# Mutating a helical minibinder against a family 1 glycosyltransferase

A surface rich in leucines and aromatic rings offers a binder plenty of hydrophobic area but few directional bonds to hold it in place. The site studied here, on a glycosyltransferase family 1 protein, posed this problem: it was largely helical and nonpolar, with a few basic side chains. All structures and binding effects described below were predicted by computation, and none was measured.

Target sequence: MDVLILNWRGPNDPLAGGSETYLMEVAKRLSSKYRITLVCRRPKGLPKEEVVDGVRVVRVGGQYTVYLRAALEYMKRGADFVIDNINGIPFFTPLYVRKPKLAIIHHLAREIFFLELPYPLAVVGWLAENSIPFIYRKVKFGVVS

Starting binder (82 residues): GLNELISKQIEIHKQLVEIAKKKGEKEEAEIFEDVIKLMEKAKNKEVTMEDVEELVKKLDGHPEVAEYALLGILLVIAAIKD

Predicted starting complex, target first:
Amino acid sequence: MDVLILNWRGPNDPLAGGSETYLMEVAKRLSSKYRITLVCRRPKGLPKEEVVDGVRVVRVGGQYTVYLRAALEYMKRGADFVIDNINGIPFFTPLYVRKPKLAIIHHLAREIFFLELPYPLAVVGWLAENSIPFIYRKVKFGVVS
Amino acid sequence: GLNELISKQIEIHKQLVEIAKKKGEKEEAEIFEDVIKLMEKAKNKEVTMEDVEELVKKLDGHPEVAEYALLGILLVIAAIKD
Repeated sequence: MDVLILNWRGPNDPLAGGSETYLMEVAKRLSSKYRITLVCRRPKGLPKEEVVDGVRVVRVGGQYTVYLRAALEYMKRGADFVIDNINGIPFFTPLYVRKPKLAIIHHLAREIFFLELPYPLAVVGWLAENSIPFIYRKVKFGVVS
Repeated sequence: GLNELISKQIEIHKQLVEIAKKKGEKEEAEIFEDVIKLMEKAKNKEVTMEDVEELVKKLDGHPEVAEYALLGILLVIAAIKD
């Protein structure tokens, strides 16, 4: 069984935090039973691909293009099951993944958009985020605090 | 449906083009226009994955554009999958 995990940061990412530590701990345990691939962004100095604790790490794109390039990576590689980690911006996997999937909510970026953008752009970002409940309405969720 | 979501994204991107033009961000405005064209192709069922890949390459070096165009481009990918 091939499991594809999407998260915007991966192991050794300088911005990695508690959610990445938790993710890698779960992925490590699953890798004894399943073929696990993690797709994440590529910080400077990190390899495009490597194996970390039995998990294949595939690094694509930057801070925002990772979400687009992860979709392209899924389209090329396929998977039997997809784990969609929402830590700010979602990967919107219900749009392009027909296989079974689980969305894990670490954090939604709604408040961050309003704090970091000029007023007109913050309204646009808010409108984009309110599409999440509609797009994900048929997806099973896990929540991590 | 999907075409309605794409139409909403087109209207948002038309505003993003005008905002970028007012800021003197000519290259960003042009990329937003390219996203609109991609979404129009998707509504007409004329879009290909190659079209999407070419646009995503233009987003390299333009993180703010990528952030705002994200949902629109993913809806195009969804339209190709349909």

The binder met the target mainly through helices 3 and 4, with some contact from helix 1. In each round, a script mutated the best design so far, the incumbent, and the variant was compared with it. Mutations always refer to the binder.

## Round 1: L16I/V56L

L16I changed a helix 1 residue that grazed target L121, and V56L enlarged a helix 3 residue resting on target L68 and R69. The variant ranked lower. I16 now packed against L121, L56 also reached target L72, and binder I77 met target A71 and L72. The added contact brought no benefit, possibly because leucine was too bulky at position 56, although neither mutation was isolated.

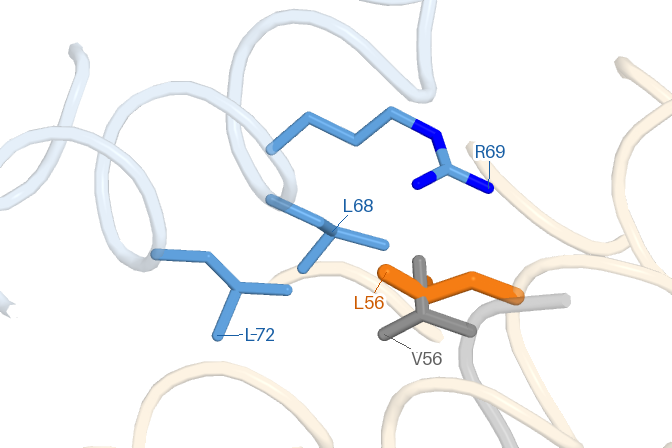
Binder V56L beside target L68, R69 and L72, with the old side chain in gray, the new one in orange and the target's residues in blue. Each close-up shows one of several predicted models, with close polar atoms joined by dashes; the text counts only contacts that most of the models share.

## Round 2: L75F

L75F put an aromatic ring in place of a helix 4 leucine that lay against target L95. Predicted binding was essentially unchanged, and the incumbent stayed. F75 kept the same partner, suggesting room for a larger nonpolar group but no reward for it.

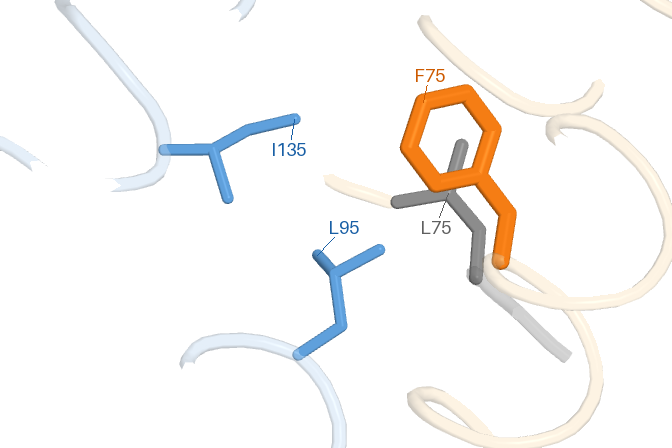
Binder L75F with target L95 and I135.

## Round 3: K23Y/L59K/E67S/L74V

K23Y and L59K altered residues in light contact with the target, at P118 and at T65 and L68, respectively. On helix 4, E67S shortened a side chain lying on target Y64, and L74V one bedded among target L68, F92 and Y96. The combination ranked far lower. No reliable pose emerged, so the loss could not be traced to any one mutation.

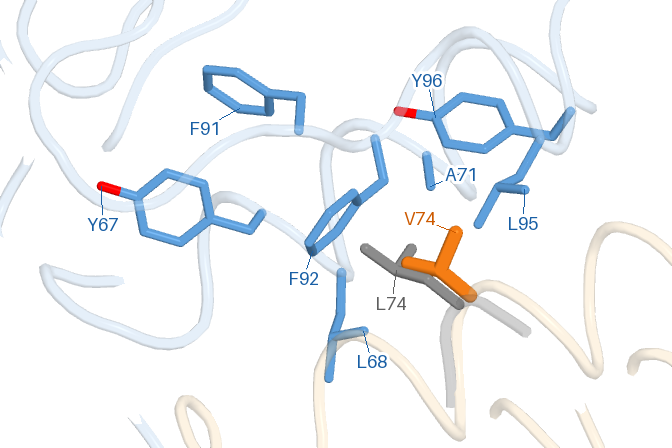
Binder L74V among target residues including L68, F92 and Y96.

## Round 4: L59N/Y68F

L59N made polar the helix 3 leucine that brushed target T65 and L68, while Y68F removed the hydroxyl from a helix 4 ring packed on target L117 and L121. Together they were predicted to impair binding severely. N59 only skimmed T65, and F68 shifted to target L121 and G125. Both variants with a polar residue at 59 had fared badly, hinting that this leucine mattered more than its light contact implied, but each carried other mutations.

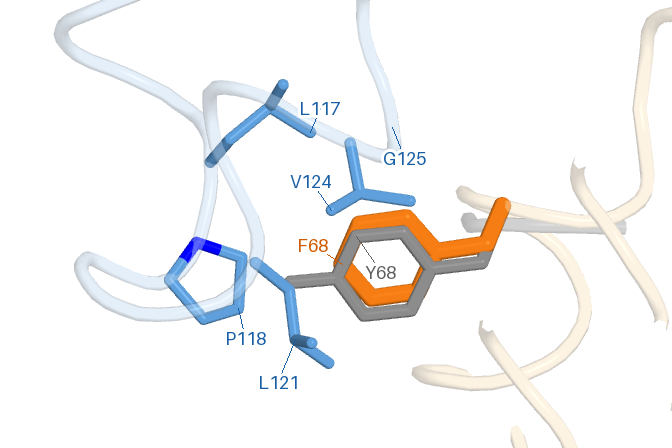
Binder Y68F near target L117, L121 and G125.

## Round 5: P63W/E67Y

P63W and E67Y introduced aromatic rings at two helix 4 positions that both rested on target Y64. The variant ranked level with the incumbent and was not kept. Both rings packed on Y64, and Y67 of the binder also reached target I89. This region appeared to accept large side chains without profiting from them.

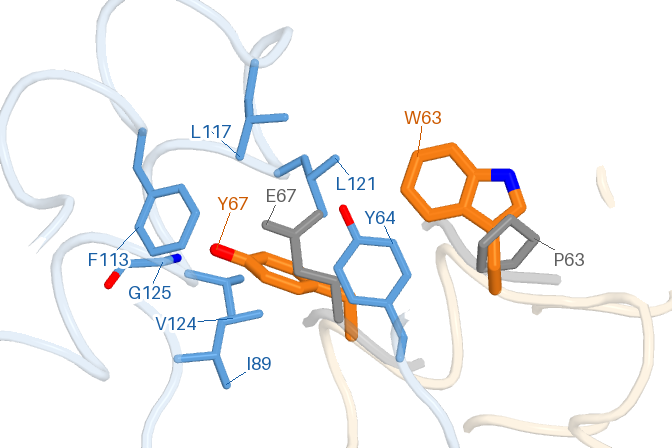
Binder P63W and E67Y with target residues including Y64 and I89.

## Round 6: M49I

M49I replaced a flexible helix 3 methionine that contacted target M75. This single mutation was predicted to improve binding, and the variant became the incumbent. I49 packed on target L72 instead, as did binder I77. The stiffer, branched side chain may have helped helices 3 and 4 settle around that leucine.

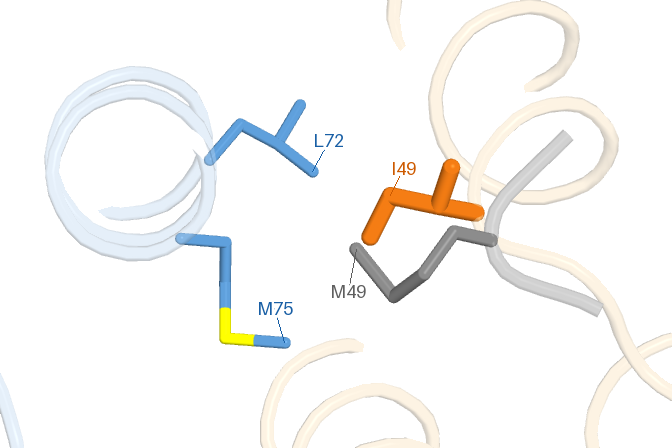
Binder M49I beside target L72 and M75.

## Round 7: L70F

L70F enlarged a helix 4 residue seated against target Y67 and L68. The design ranked far lower. F70 retained L68 and reached target I89 and F92, but lost Y67. A rigid ring probably fitted this central position poorly, even though its chemistry matched the nonpolar surroundings.

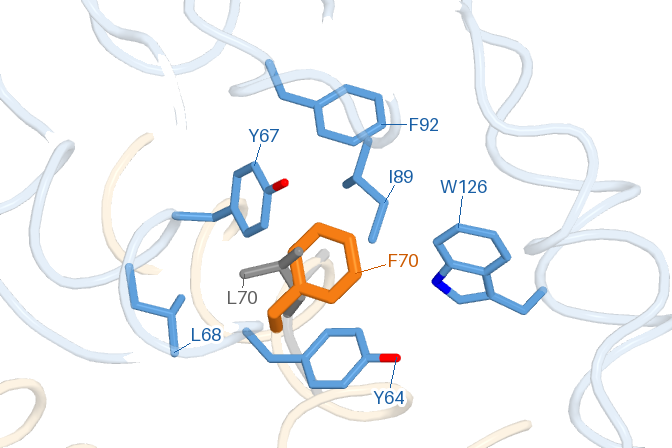
Binder L70F amid target residues including Y67, L68, I89 and F92.

## Round 8: Y68L/L71H

On helix 4, Y68L removed the ring lying on target L117 and L121, and L71H replaced a leucine packed on target F92. The pair was predicted to impair binding. The new leucine held only L121, while H71 left F92 and merely grazed target L95, A128, S131 and I135. Binder I49 also lost target L72. A polar imidazole was plausibly a poor partner for F92, though either mutation could have contributed.

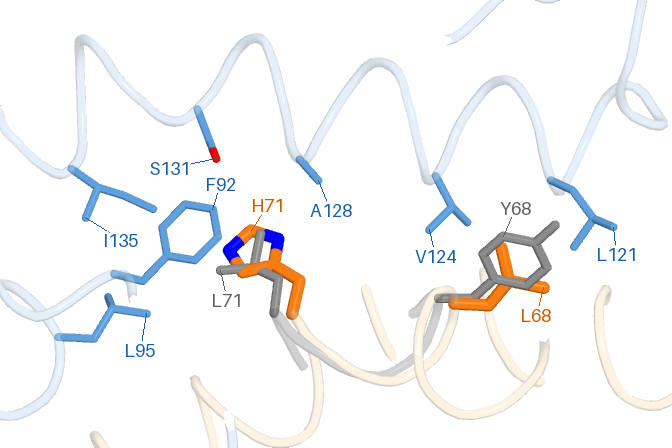
Binder Y68L and L71H with target residues including F92, L95 and L121.

## Round 9: A66E/A78G

Two helix 4 alanines were mutated: A66E at light contacts with target Y64 and T65, and A78G where a methyl group rested on target L95. A lower rank followed. E66 packed on both of its neighbors, but G78 was left only skimming target L95, Y96 and R98. Glycine removed the methyl and tends to destabilize helices, which may explain the decline.

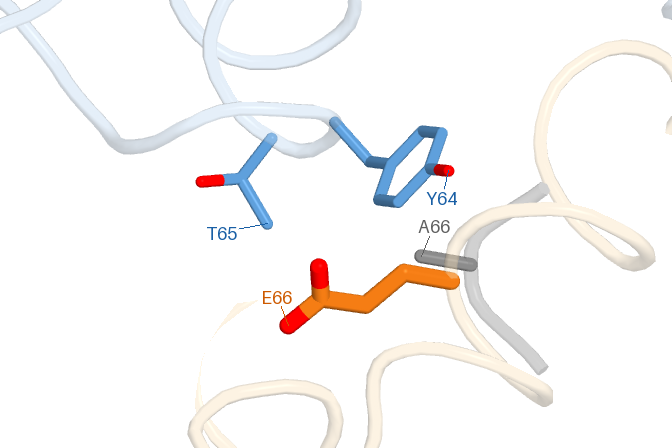
Binder A66E next to target Y64 and T65.

## Round 10: K23N/L74Q/L75E/A78V

K23N changed a lysine at the fringe of target P118 and L121. L74Q, L75E and A78V remade a stretch of helix 4 in which position 74 had touched target L68, F92 and Y96, and the other two target L95. The variant ranked far lower and gave no dependable pose. Placing an amide and a charge against this nonpolar patch was a likely, but unproven, cause.

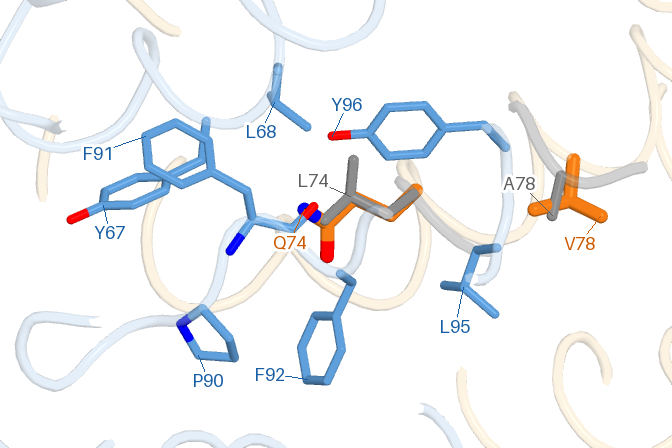
Binder L74Q and A78V with target residues including F92, L95 and Y96.

## Round 11: L16V/K23R/E53R/A66Q

L16V and K23R altered helix 1 residues that skimmed the target around L121. E53R reversed a helix 3 charge lying on target L72, and A66Q extended the alanine near target Y64 and T65. The ranking barely moved, so the incumbent remained. V16 packed on target P120 and Q66 on Y64 and T65, whereas R53 only brushed L72 and R23 found no stable partner. Binder P63 lost Y64. Gains and losses may have canceled.

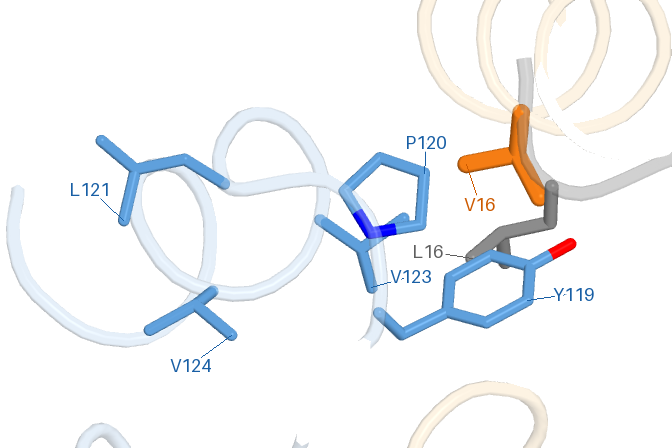
Binder L16V near target P120, L121 and V124.

## Round 12: V56Q

V56Q placed an amide at the helix 3 position packed on target L68 and R69. On its own, it was predicted to impair binding sharply. Q56 kept both partners and added target L72, but binder L74 lost target L68 and binder I77 lost L72. As with leucine in round 1, a longer side chain reached further and fared worse, suggesting that compact valine let the helices sit properly. Burying a polar group may have added to the cost.

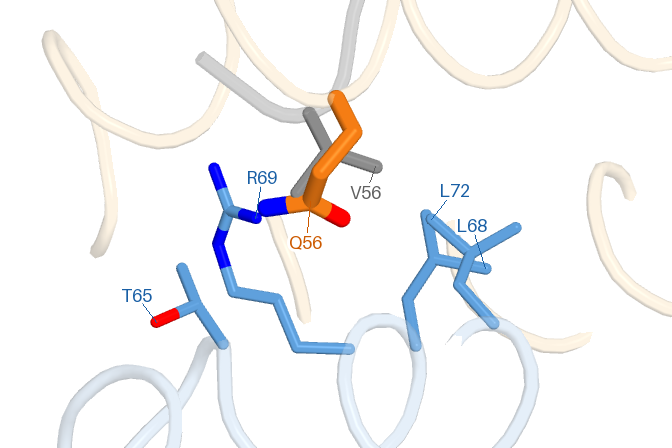
Binder V56Q against target T65, L68, R69 and L72.

## Round 13: E53R

E53R was tested alone, again replacing the glutamate that lay on target L72. This time the design ranked lower. R53 still packed on L72, but binder I77 lost that contact and binder I19 lost target P120. Repulsion from nearby target K76 was a plausible reason, and the accompanying mutations in round 11 may have masked it.

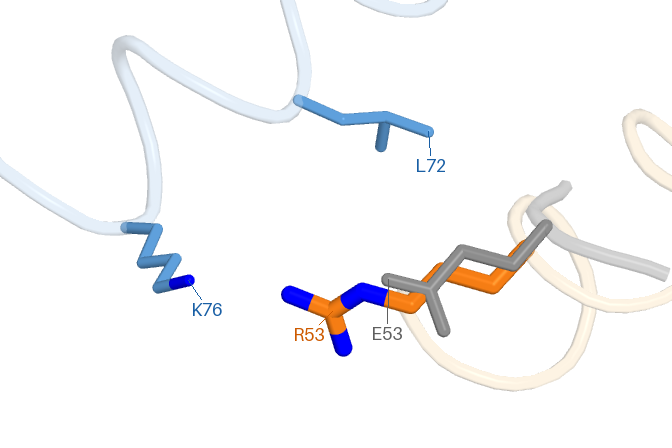
Binder E53R beside target L72 and K76.

## Round 14: L16F/I73V

L16F enlarged the helix 1 residue grazing target L121 and V124, and I73V trimmed a helix 4 residue packed on target L68. The variant ranked higher and took over as incumbent. F16 had no persistent target contact, while V73 kept L68. Binder V56 and D60 gained packing on target T65, with D60 also hydrogen-bonding to it, although binder I19 and I49 lost contacts. Helix 3 may have reseated, but the responsible mutation was not identified.

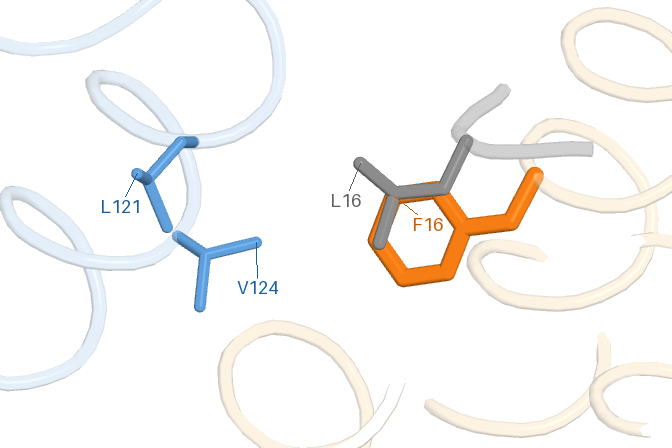
Binder L16F with target L121 and V124.

## Round 15: D60S/Y68F/L71F/V73A

D60S removed the helix 3 carboxylate that hydrogen-bonded to target T65 and formed a salt bridge with target R69. On helix 4, Y68F changed a residue now without a steady partner, L71F one skimming target L95, and V73A one resting on target L68. The set was predicted to impair binding. F68 packed on target L117, P118 and Y119, F71 on target F92 and I135, and A73 still on L68. S60 kept only a hydrogen bond to R69, so the lost polar anchor may have outweighed the new aromatic packing.

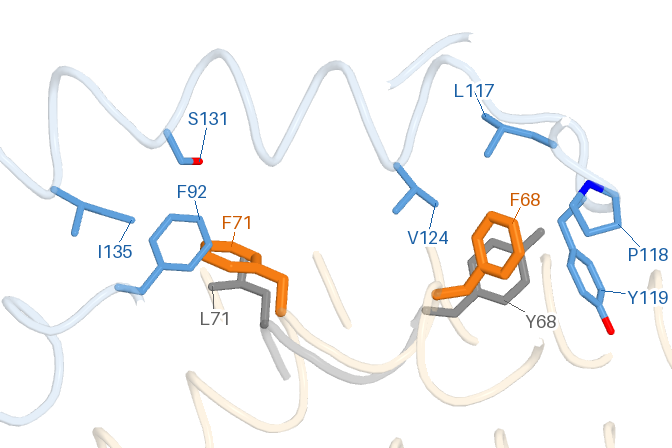
Binder Y68F and L71F with target residues including F92, L117, Y119 and I135.

## Round 16: K45G/L70I/L74T/K81A

K45G changed a loop residue with no lasting target contact. On helix 4, L70I reshaped the side chain on target Y67, L68 and I89, L74T shrank the one on target L68, F92 and Y96, and K81A shortened the one on target M75. These mutations were predicted to improve binding, and all were carried forward.

I70 now packed on target Y64, Y67, I89 and F92, and T74 on target L95 and Y96. A81 contacted target M75 and Y96, while G45 stayed uninvolved. Smaller or branched side chains may have let helix 4 nest better among the rings, and losing a lysine near target R98 may have eased repulsion. No mutation could be credited alone, but leucine was evidently not required at 74.

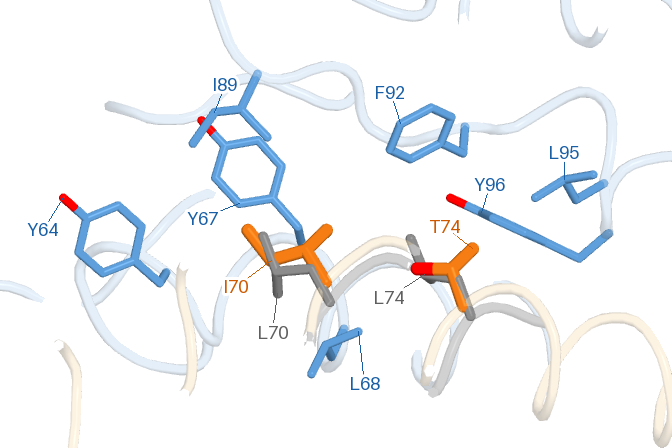
Binder L70I and L74T among target residues including Y64, Y67, F92 and Y96.

## Round 17: E67F/Y68N

E67F replaced the glutamate on target Y64, and Y68N the adjacent tyrosine, which lacked a steady partner. The variant ranked about the same and was set aside. F67 spread across target Y64, I89 and L117, and N68 met target Y119. As in round 5, extra aromatic contact at 67 came with no net gain.

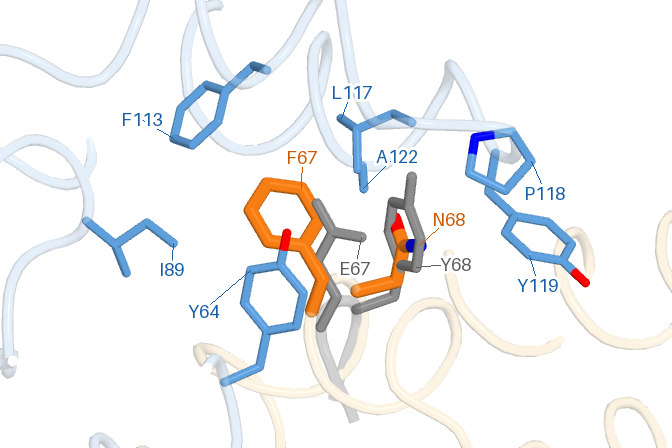
Binder E67F and Y68N with target residues including Y64, I89, L117 and Y119.

## Round 18: I80V

I80V shortened a residue near the end of helix 4 that just reached target M75. Predicted binding held steady, leaving the incumbent in place. V80 touched M75 just as lightly, consistent with a peripheral role, and new packing of binder I49 on target L72 and M75 made no evident difference.

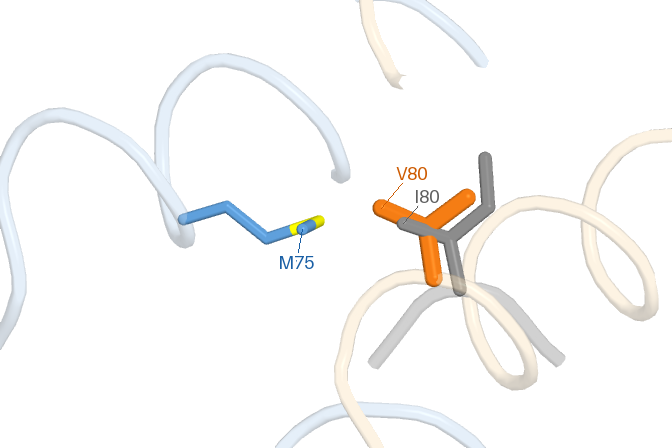
Binder I80V next to target M75.

## Round 19: K8I/F16I/I49L/E67K

K8I and F16I changed helix 1 residues without stable target contacts. I49L altered a side chain skimming target L72 and M75, and E67K reversed the charge lying on target Y64. The result ranked alongside the incumbent and did not replace it. I8 and I16 found no partners, L49 packed on M75, and K67 kept Y64 while forming a salt bridge with target E116. That ion pair was perhaps too exposed to contribute much.

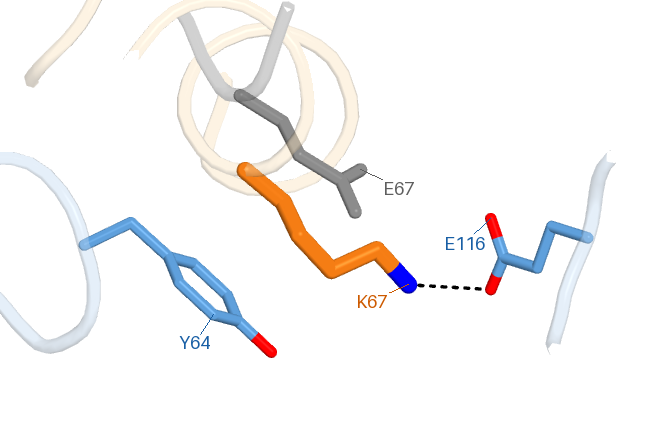
Binder E67K with target Y64 and E116.

## The resulting design

The best design was the round 16 variant, carrying L16F/K45G/M49I/L70I/I73V/L74T/K81A. It ranked far higher than the start, and its interface was predicted with confidence.

Final sequence: GLNELISKQIEIHKQFVEIAKKKGEKEEAEIFEDVIKLMEKAKNGEVTIEDVEELVKKLDGHPEVAEYAILGVTLVIAAIAD

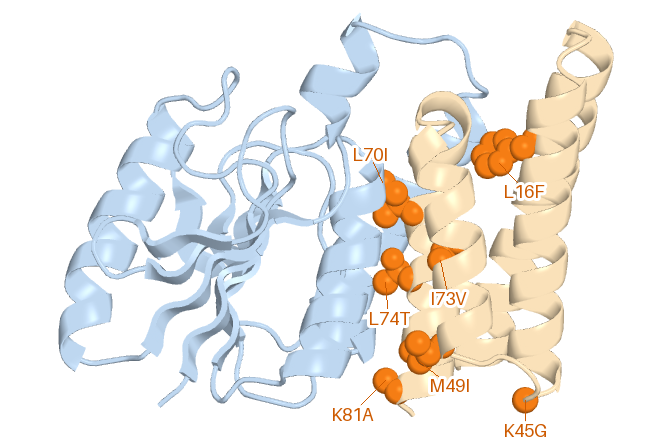
The whole final complex, with the target in pale blue, the binder in pale orange and side chains that differ from the start as orange spheres.

## What the target wants from a binder

The predictions favored compact, mostly nonpolar side chains along helix 4. Binder I70 sat among target Y64, Y67, I89 and F92, with binder L71 on F92 and V73 on target L68. Binder T74, L75, A78 and A81 covered target L95, Y96 and M75, while binder I77 lay on target A71 and L72.

On helix 3, they favored isoleucine over methionine at 49, valine at 56 and acidic residues facing the target's basic ones. In the final model, binder E53 paired with target K76 and binder D60 with target R69 and T65. Beyond helix 4, binder D82 paired with target R98. Positions 63, 67 and 80 tolerated substitution without predicted gain, and helix 1 made no firm contact in the final interface.

The clearest predicted liabilities were phenylalanine at 70, glutamine at 56 and arginine at 53, each tested alone. Polar replacements at 59, 71 or 75, glycine at 78 and serine at 60 appeared only in lower-ranked combinations and warrant more tentative caution. Overall, the predictions favored a close fit over added bulk, and new contacts alone were a poor guide to rank.